Mutations in a minibinder designed against an ABC transporter ATP-binding protein

The target is an ABC transporter ATP-binding protein.

Target sequence: MSDKGAAVGLEGVSKRFDTRKDGGLLALDKVDFALRPGEFVSIVGPSGCGKSTLLRIMAGLVAPSTGRCTRPDGIETAFVFQEAALLPWRNVERNAQLLMELEGHSPDSYRPRAAEALKLVGLAGFEKSYPHQLSGGMRMRLSLARALALRPGLLLLDEPLAAVDELTRDVLQEELSSLWRQAGFTGVLVTHNVHEAVYLSNRVVVMSPRPGRILDVIDVPFAFPRAPELRASADFAALTGQVTSVLRAQHHAQAVA

Starting binder sequence: AREELYALEIVRNYDKFMKENPGLDEVDLLYNHLVDQGRRFGKERELLVDAGMRDVAEMRARQ

Co-folded model of the target and the binder:
């Protein structure tokens, strides 16, 4: 059994960024949360609530100001940004190989792994294309392939489908869910889309407006694999309504203050 | 995860750099961009800059 999924712990995490006035921007305030190995969790919240900051702390890209984030030593962590970070001078194949190349893998190792990852995301046959020749959905698939080729224990996604049209988004969500089930990584998705969060996740974390705090953690009880038709069910609507109600209550409280 | 962040930043700066220097040789512009990235960020971006420099060498060898 592959033990690919990573546990992640957040204990009293705060984050303040320096500014030239008023002592800085407090982005996160006393966040406590734990990811279970192999779990898929979404983080939802209003714009500017610190969702992306929290994700970057989990990735080890940003140090918390107070508190701590704990991760297994040596865990491979991959990050998919909202804007695809594809090297424009490299084709699909060479972009998919990049992160393994940087980790010192030989071509005999990274070539078949990249090819496998490209097949998994439906980009077999596009190896010689360049990023400017790809649709937005295809660029996101390439970003996923490059990340998955690392065989990560932790995959972090920062609004990966925000710029993708609704029909393509649903298909990519279904594919992402299938990839997660096949690969067994721990997944964290930052999104503003409640429907997406509920469709993909074991749990949905709801964040307050800045400074970001956890307001609620909502269990999503639907069994995997999740059929596309789940989205039309009454149970699904009730759960998206529950998540939206938590978000809306905080928005109302913010507006009254 | 760090190399993905560096890739994003290099791509954003590359796009800006190419737009500001129209009509110049693309491979030479990529080379100059990578030299600048190495000078500004040193060890932090060394792996990605080195990979890009290998790409430049391959492009030049095909001439």

All structures here, and the binding outcomes drawn from them, are computed rather than measured.

Round 1. Mutating binder Glu4 to Gln compromises predicted affinity. In helix 1, Glu4 hydrogen-bonds to the backbone of target Phe79 and rests against target Phe81 and Leu99. Gln keeps these contacts and adds packing on Phe79, while binder Leu48 loses target Leu102. The charged carboxylate may be a better hydrogen-bond partner for the backbone than the neutral amide. The starting design remains the incumbent, the best design so far.

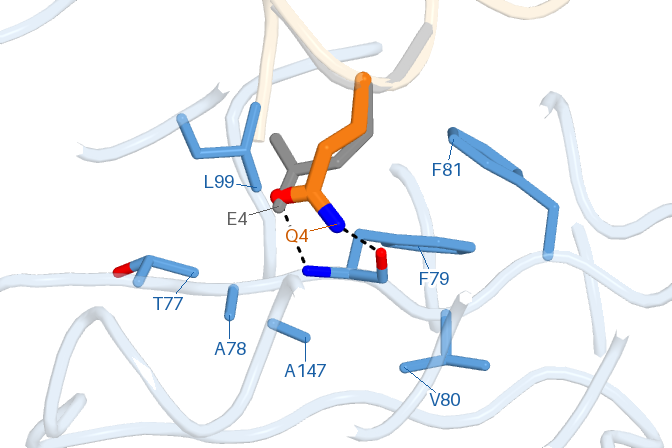
Binder Glu4 to Gln near target Phe79, Phe81 and Leu99, with the old side chain gray, the new one orange and target residues blue. The close-ups each come from a single predicted structure, whose polar contacts are dashed; a bond that most other predictions lack is treated as absent in the text.

Round 2. Binder Ala7 to Leu is predicted to be a roughly neutral change. Ala7, in helix 1, only grazes target Ala85, whereas Leu lies against target Ala85, Leu87 and Leu98. Binder Glu4 also gains packing on target Phe79. The nonpolar patch accommodates the larger side chain, but the added contacts bring no clear benefit, and the mutation is not kept.

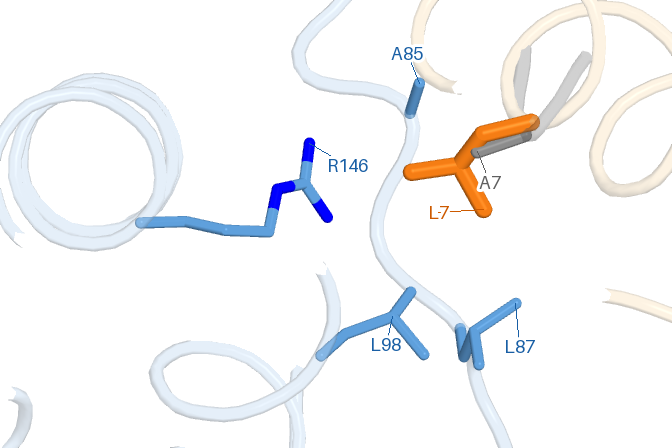
Binder Ala7 to Leu, with target Ala85, Leu87 and Leu98.

Round 3. In the variant with binder Arg2 to Leu and Glu4 to Gln, predicted recognition of the target is poorer than in the incumbent. At the start of helix 1, Leu2 still meets target Leu61 but lacks the arginine's hydrogen bond to the backbone of target Gly60. Gln4 keeps the glutamate's contacts and adds target Ala78, while binder Ala1 loses its backbone hydrogen bond to target Thr77. Because Gln4 is unfavorable alone, the effect of Leu2 is unresolved.

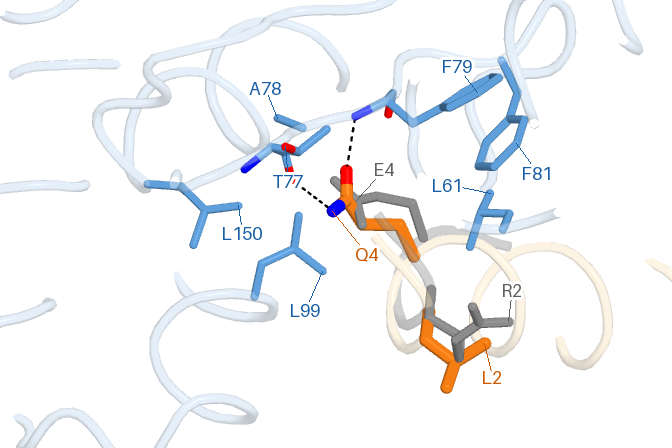
Binder Arg2 to Leu and Glu4 to Gln, with target Leu61, Thr77, Ala78 and Phe79.

Round 4. The mutant combining binder Ile10 to Phe and Asp15 to Arg shows enhanced predicted binding. Both sites are in helix 1. Phe10 packs against target Trp89, which Ile hardly reaches, and Arg15 forms a salt bridge with target Glu83, where Asp only brushes target Pro88. Elsewhere, binder Glu4 gains packing on target Phe79, while binder Val11 and Leu48 lose target Pro88 and Leu102, respectively. Aromatic packing and charge pairing are both plausible causes, but neither is isolated. The double mutant becomes the incumbent.

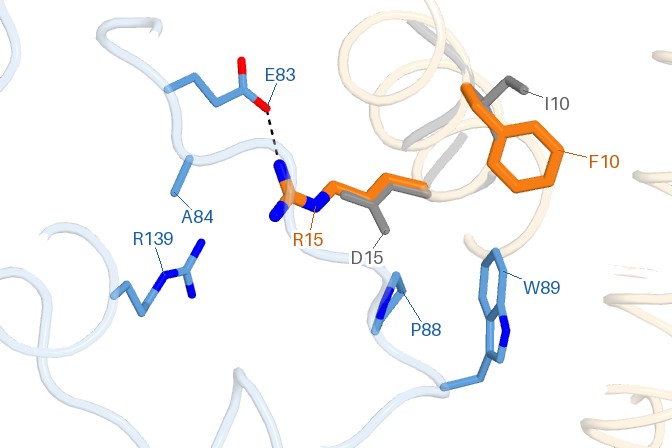
Binder Ile10 to Phe and Asp15 to Arg, with target Glu83, Pro88 and Trp89.

Round 5. Binder Val11 to Tyr with Leu48 to Tyr appears to impair predicted binding severely. In helix 1, Val11 sits against target Leu87, but Tyr11 only skims target Glu83 and Leu86. In helix 3, Tyr48 makes fuller contact with target Leu102, and binder Ala51 gains target Glu101. However, binder Ala1 and Arg2 lose their hydrogen bonds to target Thr77 and Gly60, and binder Arg12 loses its salt bridge to Glu83. These scattered losses suggest that one or both rings displace helix 1. Neither mutation is kept.

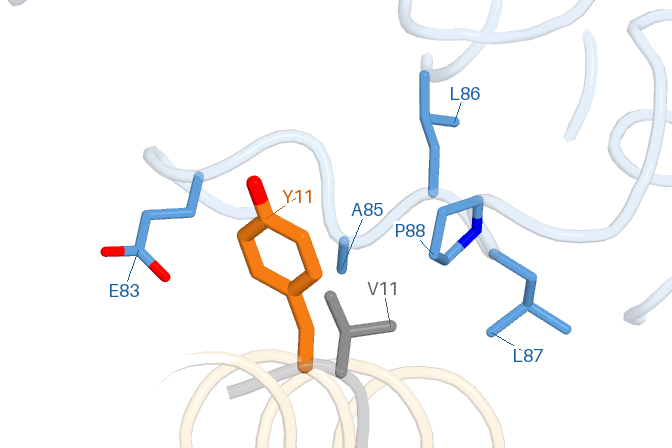
Binder Val11 to Tyr, with target Glu83, Leu86 and Leu87.

Round 6. For binder Ala1 to Tyr, computed affinity is greatly compromised. Ala1 precedes helix 1, touching target Leu61 and pairing its backbone with that of target Thr77. Tyr retains the Leu61 contact, but the backbone hydrogen bond disappears, as does the one from binder Arg2 to target Gly60. A bulky ring probably keeps the terminus from lying close to the target.

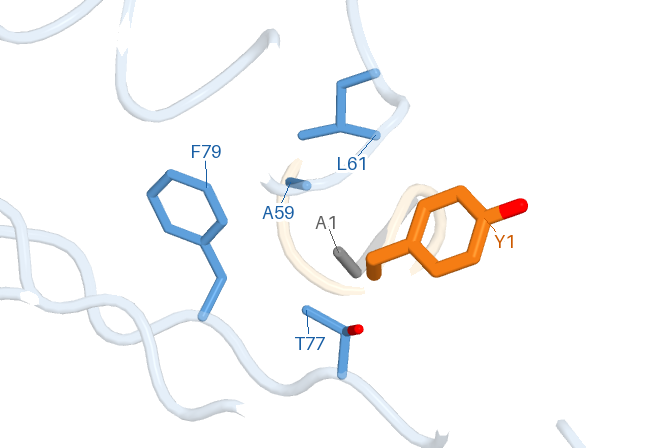
Binder Ala1 to Tyr, with target Ala59, Leu61, Thr77 and Phe79.

Round 7. Binder Ala7 to Glu is expected to give a far worse binder. Ala7 lightly touches target Ala85 and Leu98 in the incumbent, and the mutant cannot be placed reliably on the target. Its contacts are therefore unknown, but burying a carboxylate in this nonpolar patch would probably be costly.

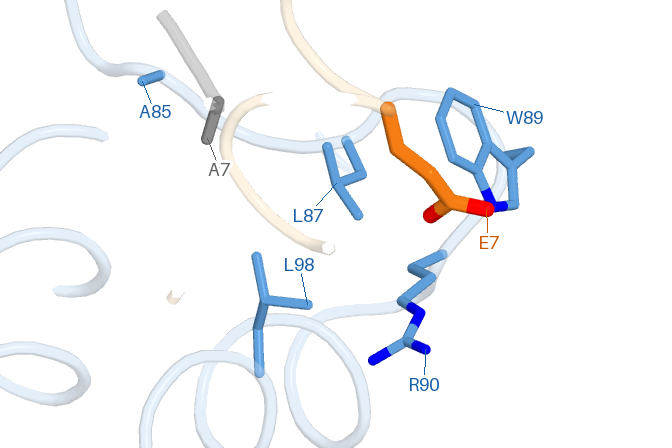
Binder Ala7 to Glu, laid onto the incumbent's pose, with target Ala85, Leu87 and Leu98.

Round 8. In the binder Val11 to Leu variant, modelled recognition of the target is about equal to that of the incumbent. Val contacts target Leu87, whereas Leu spreads across the target loop from Ala85 to Pro88. A somewhat larger aliphatic side chain seems to fit, though the wider contact offers no evident advantage. Val11 stays.

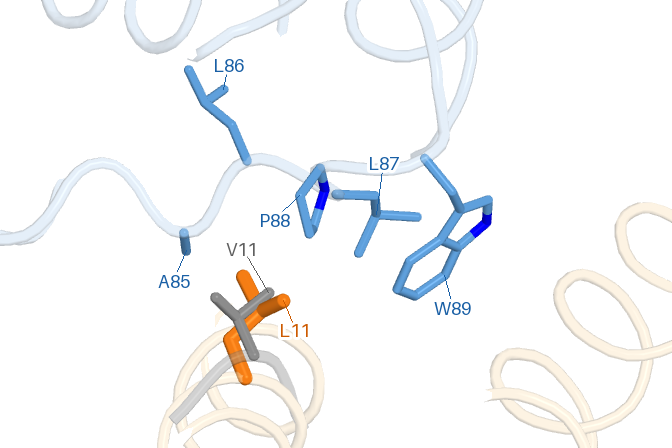
Binder Val11 to Leu, with target Ala85, Leu86, Leu87 and Pro88.

Round 9. Binder Ala7 to Leu, now alongside Phe10 and Arg15, appears to improve predicted binding. Leu replaces marginal contacts with packing against target Leu87 and Leu98. Binder Phe10 also gains Leu87, and binder Val11 shifts from Leu87 to target Ala85. Target Leu102 regains binder Leu48 and loses binder Glu3. The contrast with round 2 suggests that Leu7 depends on its surroundings, perhaps forming a hydrophobic cluster with Phe10 around Leu87. This variant becomes the incumbent.

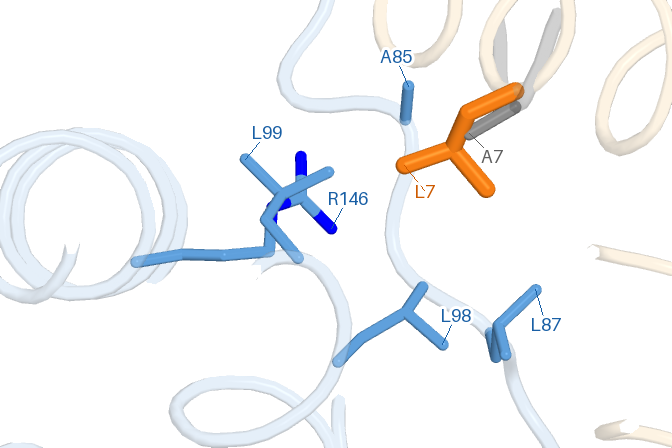
Binder Ala7 to Leu, with target Ala85, Leu87, Leu98 and Leu99.

Round 10. Predicted affinity for binder Val11 to Ala is sharply reduced. Both side chains contact target Ala85, and binder Glu3 recovers target Leu102, so the contacts do not explain the drop. Given that Leu is tolerated here, Ala may simply leave too much space unfilled.

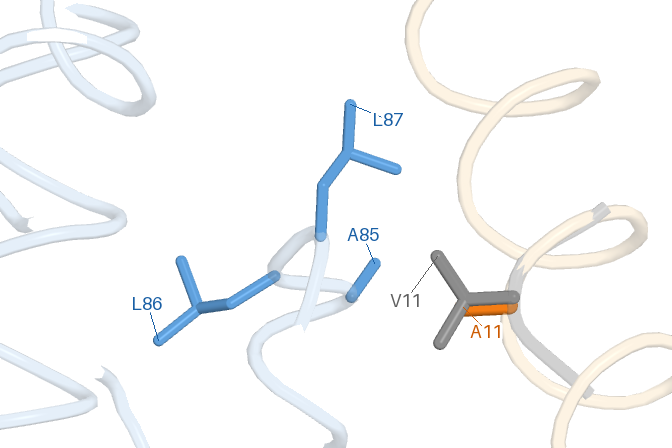
Binder Val11 to Ala, with target Ala85, Leu86 and Leu87.

Round 11. Binder Tyr14 to Glu with Leu30 to Tyr is predicted to make a much worse binder. In the incumbent, Tyr14 in helix 1 covers target Pro88 and Trp89, and Leu30 in helix 2 meets the same tryptophan. No dependable arrangement emerges for the mutant complex. Replacing a ring with a charge, or crowding position 30, could disrupt the packing around Trp89, but the two effects cannot be separated.

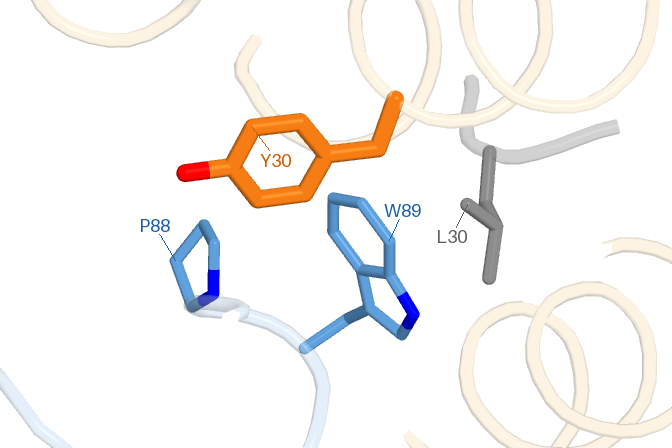
Binder Leu30 to Tyr, with target Pro88 and Trp89.

Round 12. The binder Ala51 to Gly mutant shows strongly diminished predicted binding. Ala51, in helix 3, lies just within reach of target Arg90, Leu98, Glu101 and Leu102, and Gly keeps only the faint Arg90 contact. Such light contacts hardly account for so large an effect. Glycine may also destabilize the helix or leave a cavity.

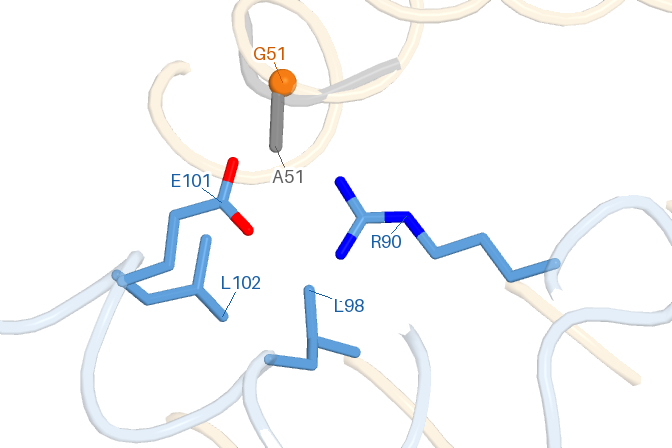
Binder Ala51 to Gly, with target Arg90, Leu98, Glu101 and Leu102.

Round 13. Binder Leu8 to Asn with Ala51 to Arg appears to impair modelled binding greatly. Leu8, in helix 1, nestles against target Phe81, Glu83 and Ala85 in the incumbent, whereas the mutant's position on the target is uncertain. Asn would remove nonpolar surface, and Arg would bring bulk and positive charge near target Arg90. Either could be responsible.

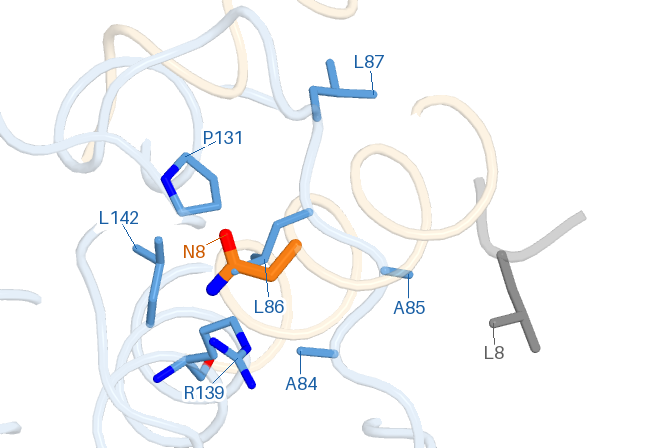
Binder Leu8 to Asn, laid onto the incumbent's pose, with target Ala84, Ala85, Leu86 and Leu87.

Round 14. For binder Leu47 to Trp with Asp55 to Phe, expected affinity is severely compromised. Both sites are in helix 3. Leu47 only grazes target Leu102, but Asp55 hydrogen-bonds to target Trp89 and forms salt bridges with target Arg90 and Arg94. The mutant yields no trustworthy complex. Phe cannot sustain that polar network, which is a likely cause, although the bulk of Trp47 may contribute.

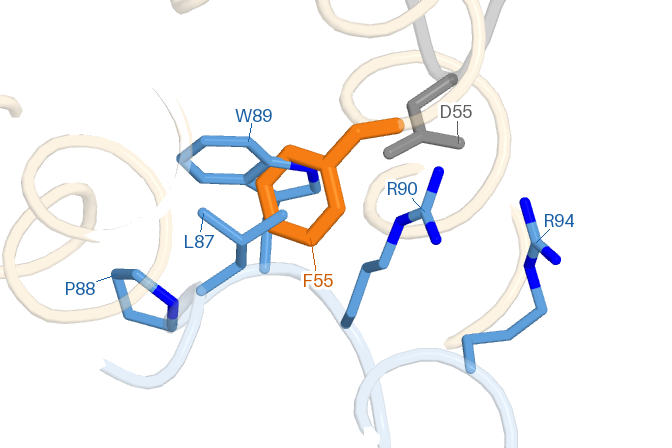
Binder Asp55 to Phe, laid onto the incumbent's pose, with target Trp89, Arg90 and Arg94.

Round 15. Binder Leu47 to Phe is predicted to give a worse binder. Phe turns the marginal contact with target Leu102 into real packing, but binder Glu3 now lies close to target Glu103. Repulsion between these acids may outweigh the added contact, and the incumbent stands.

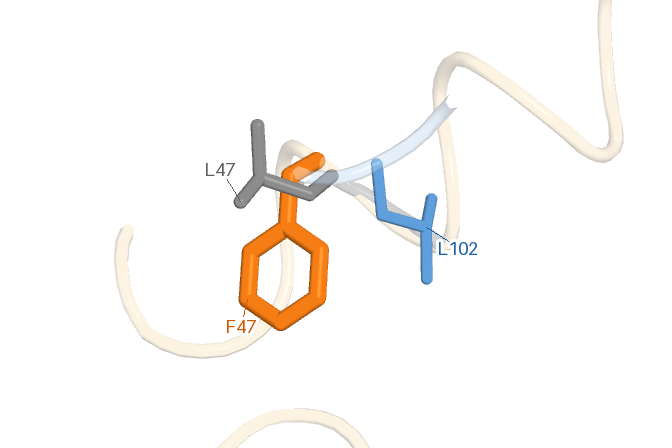
Binder Leu47 to Phe, with target Leu102.

The best design overall is the incumbent from round 9. It carries Ala7 to Leu, Ile10 to Phe and Asp15 to Arg, has a confidently modelled interface, and is predicted to bind better than the starting design.

Final binder sequence: AREELYLLEFVRNYRKFMKENPGLDEVDLLYNHLVDQGRRFGKERELLVDAGMRDVAEMRARQ

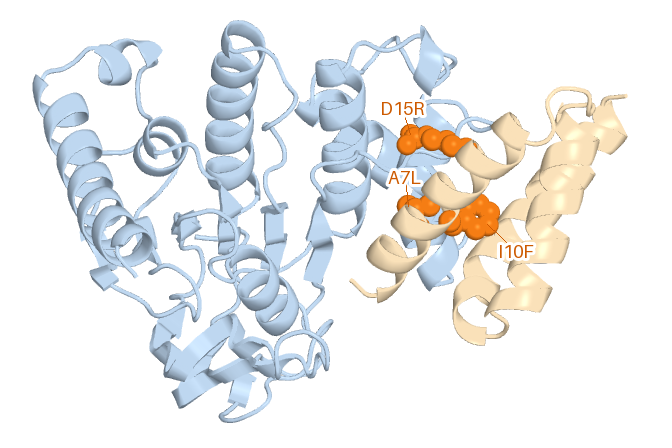
The final complex, with the target pale blue, the binder pale orange and the side chains that differ from the start as orange spheres.

Against this target, the predictions favor a nonpolar face on binder helix 1, set against target Phe81, Leu98 and the loop from Ala85 to Trp89. That face uses leucines at positions 7 and 8, a medium aliphatic residue such as Val or Leu at 11, and aromatic rings at 10 and 14, which join binder Leu30 around target Trp89. Leu7 shows its benefit only with Phe10 and Arg15 present.

Around this face, the favored design has complementary polar groups. Binder Arg12 and Arg15 pair with target Glu83, binder Arg54 with target Glu101, and binder Asp55 with target Arg90 and Arg94, while binder Arg2 and Glu4 hydrogen-bond to the target backbone. Binder positions 2, 8, 10, 14, 15, 30 and 55 are tested only in paired mutations, and 12 and 54 are never mutated, so their individual requirements are less certain.

The predictions also favor keeping Ala at binder positions 1 and 51. They disfavor Tyr at 1, Gln at 4, Glu at 7, Ala at 11, Phe at 47, Gly at 51, and tyrosines at 11 and 48 together.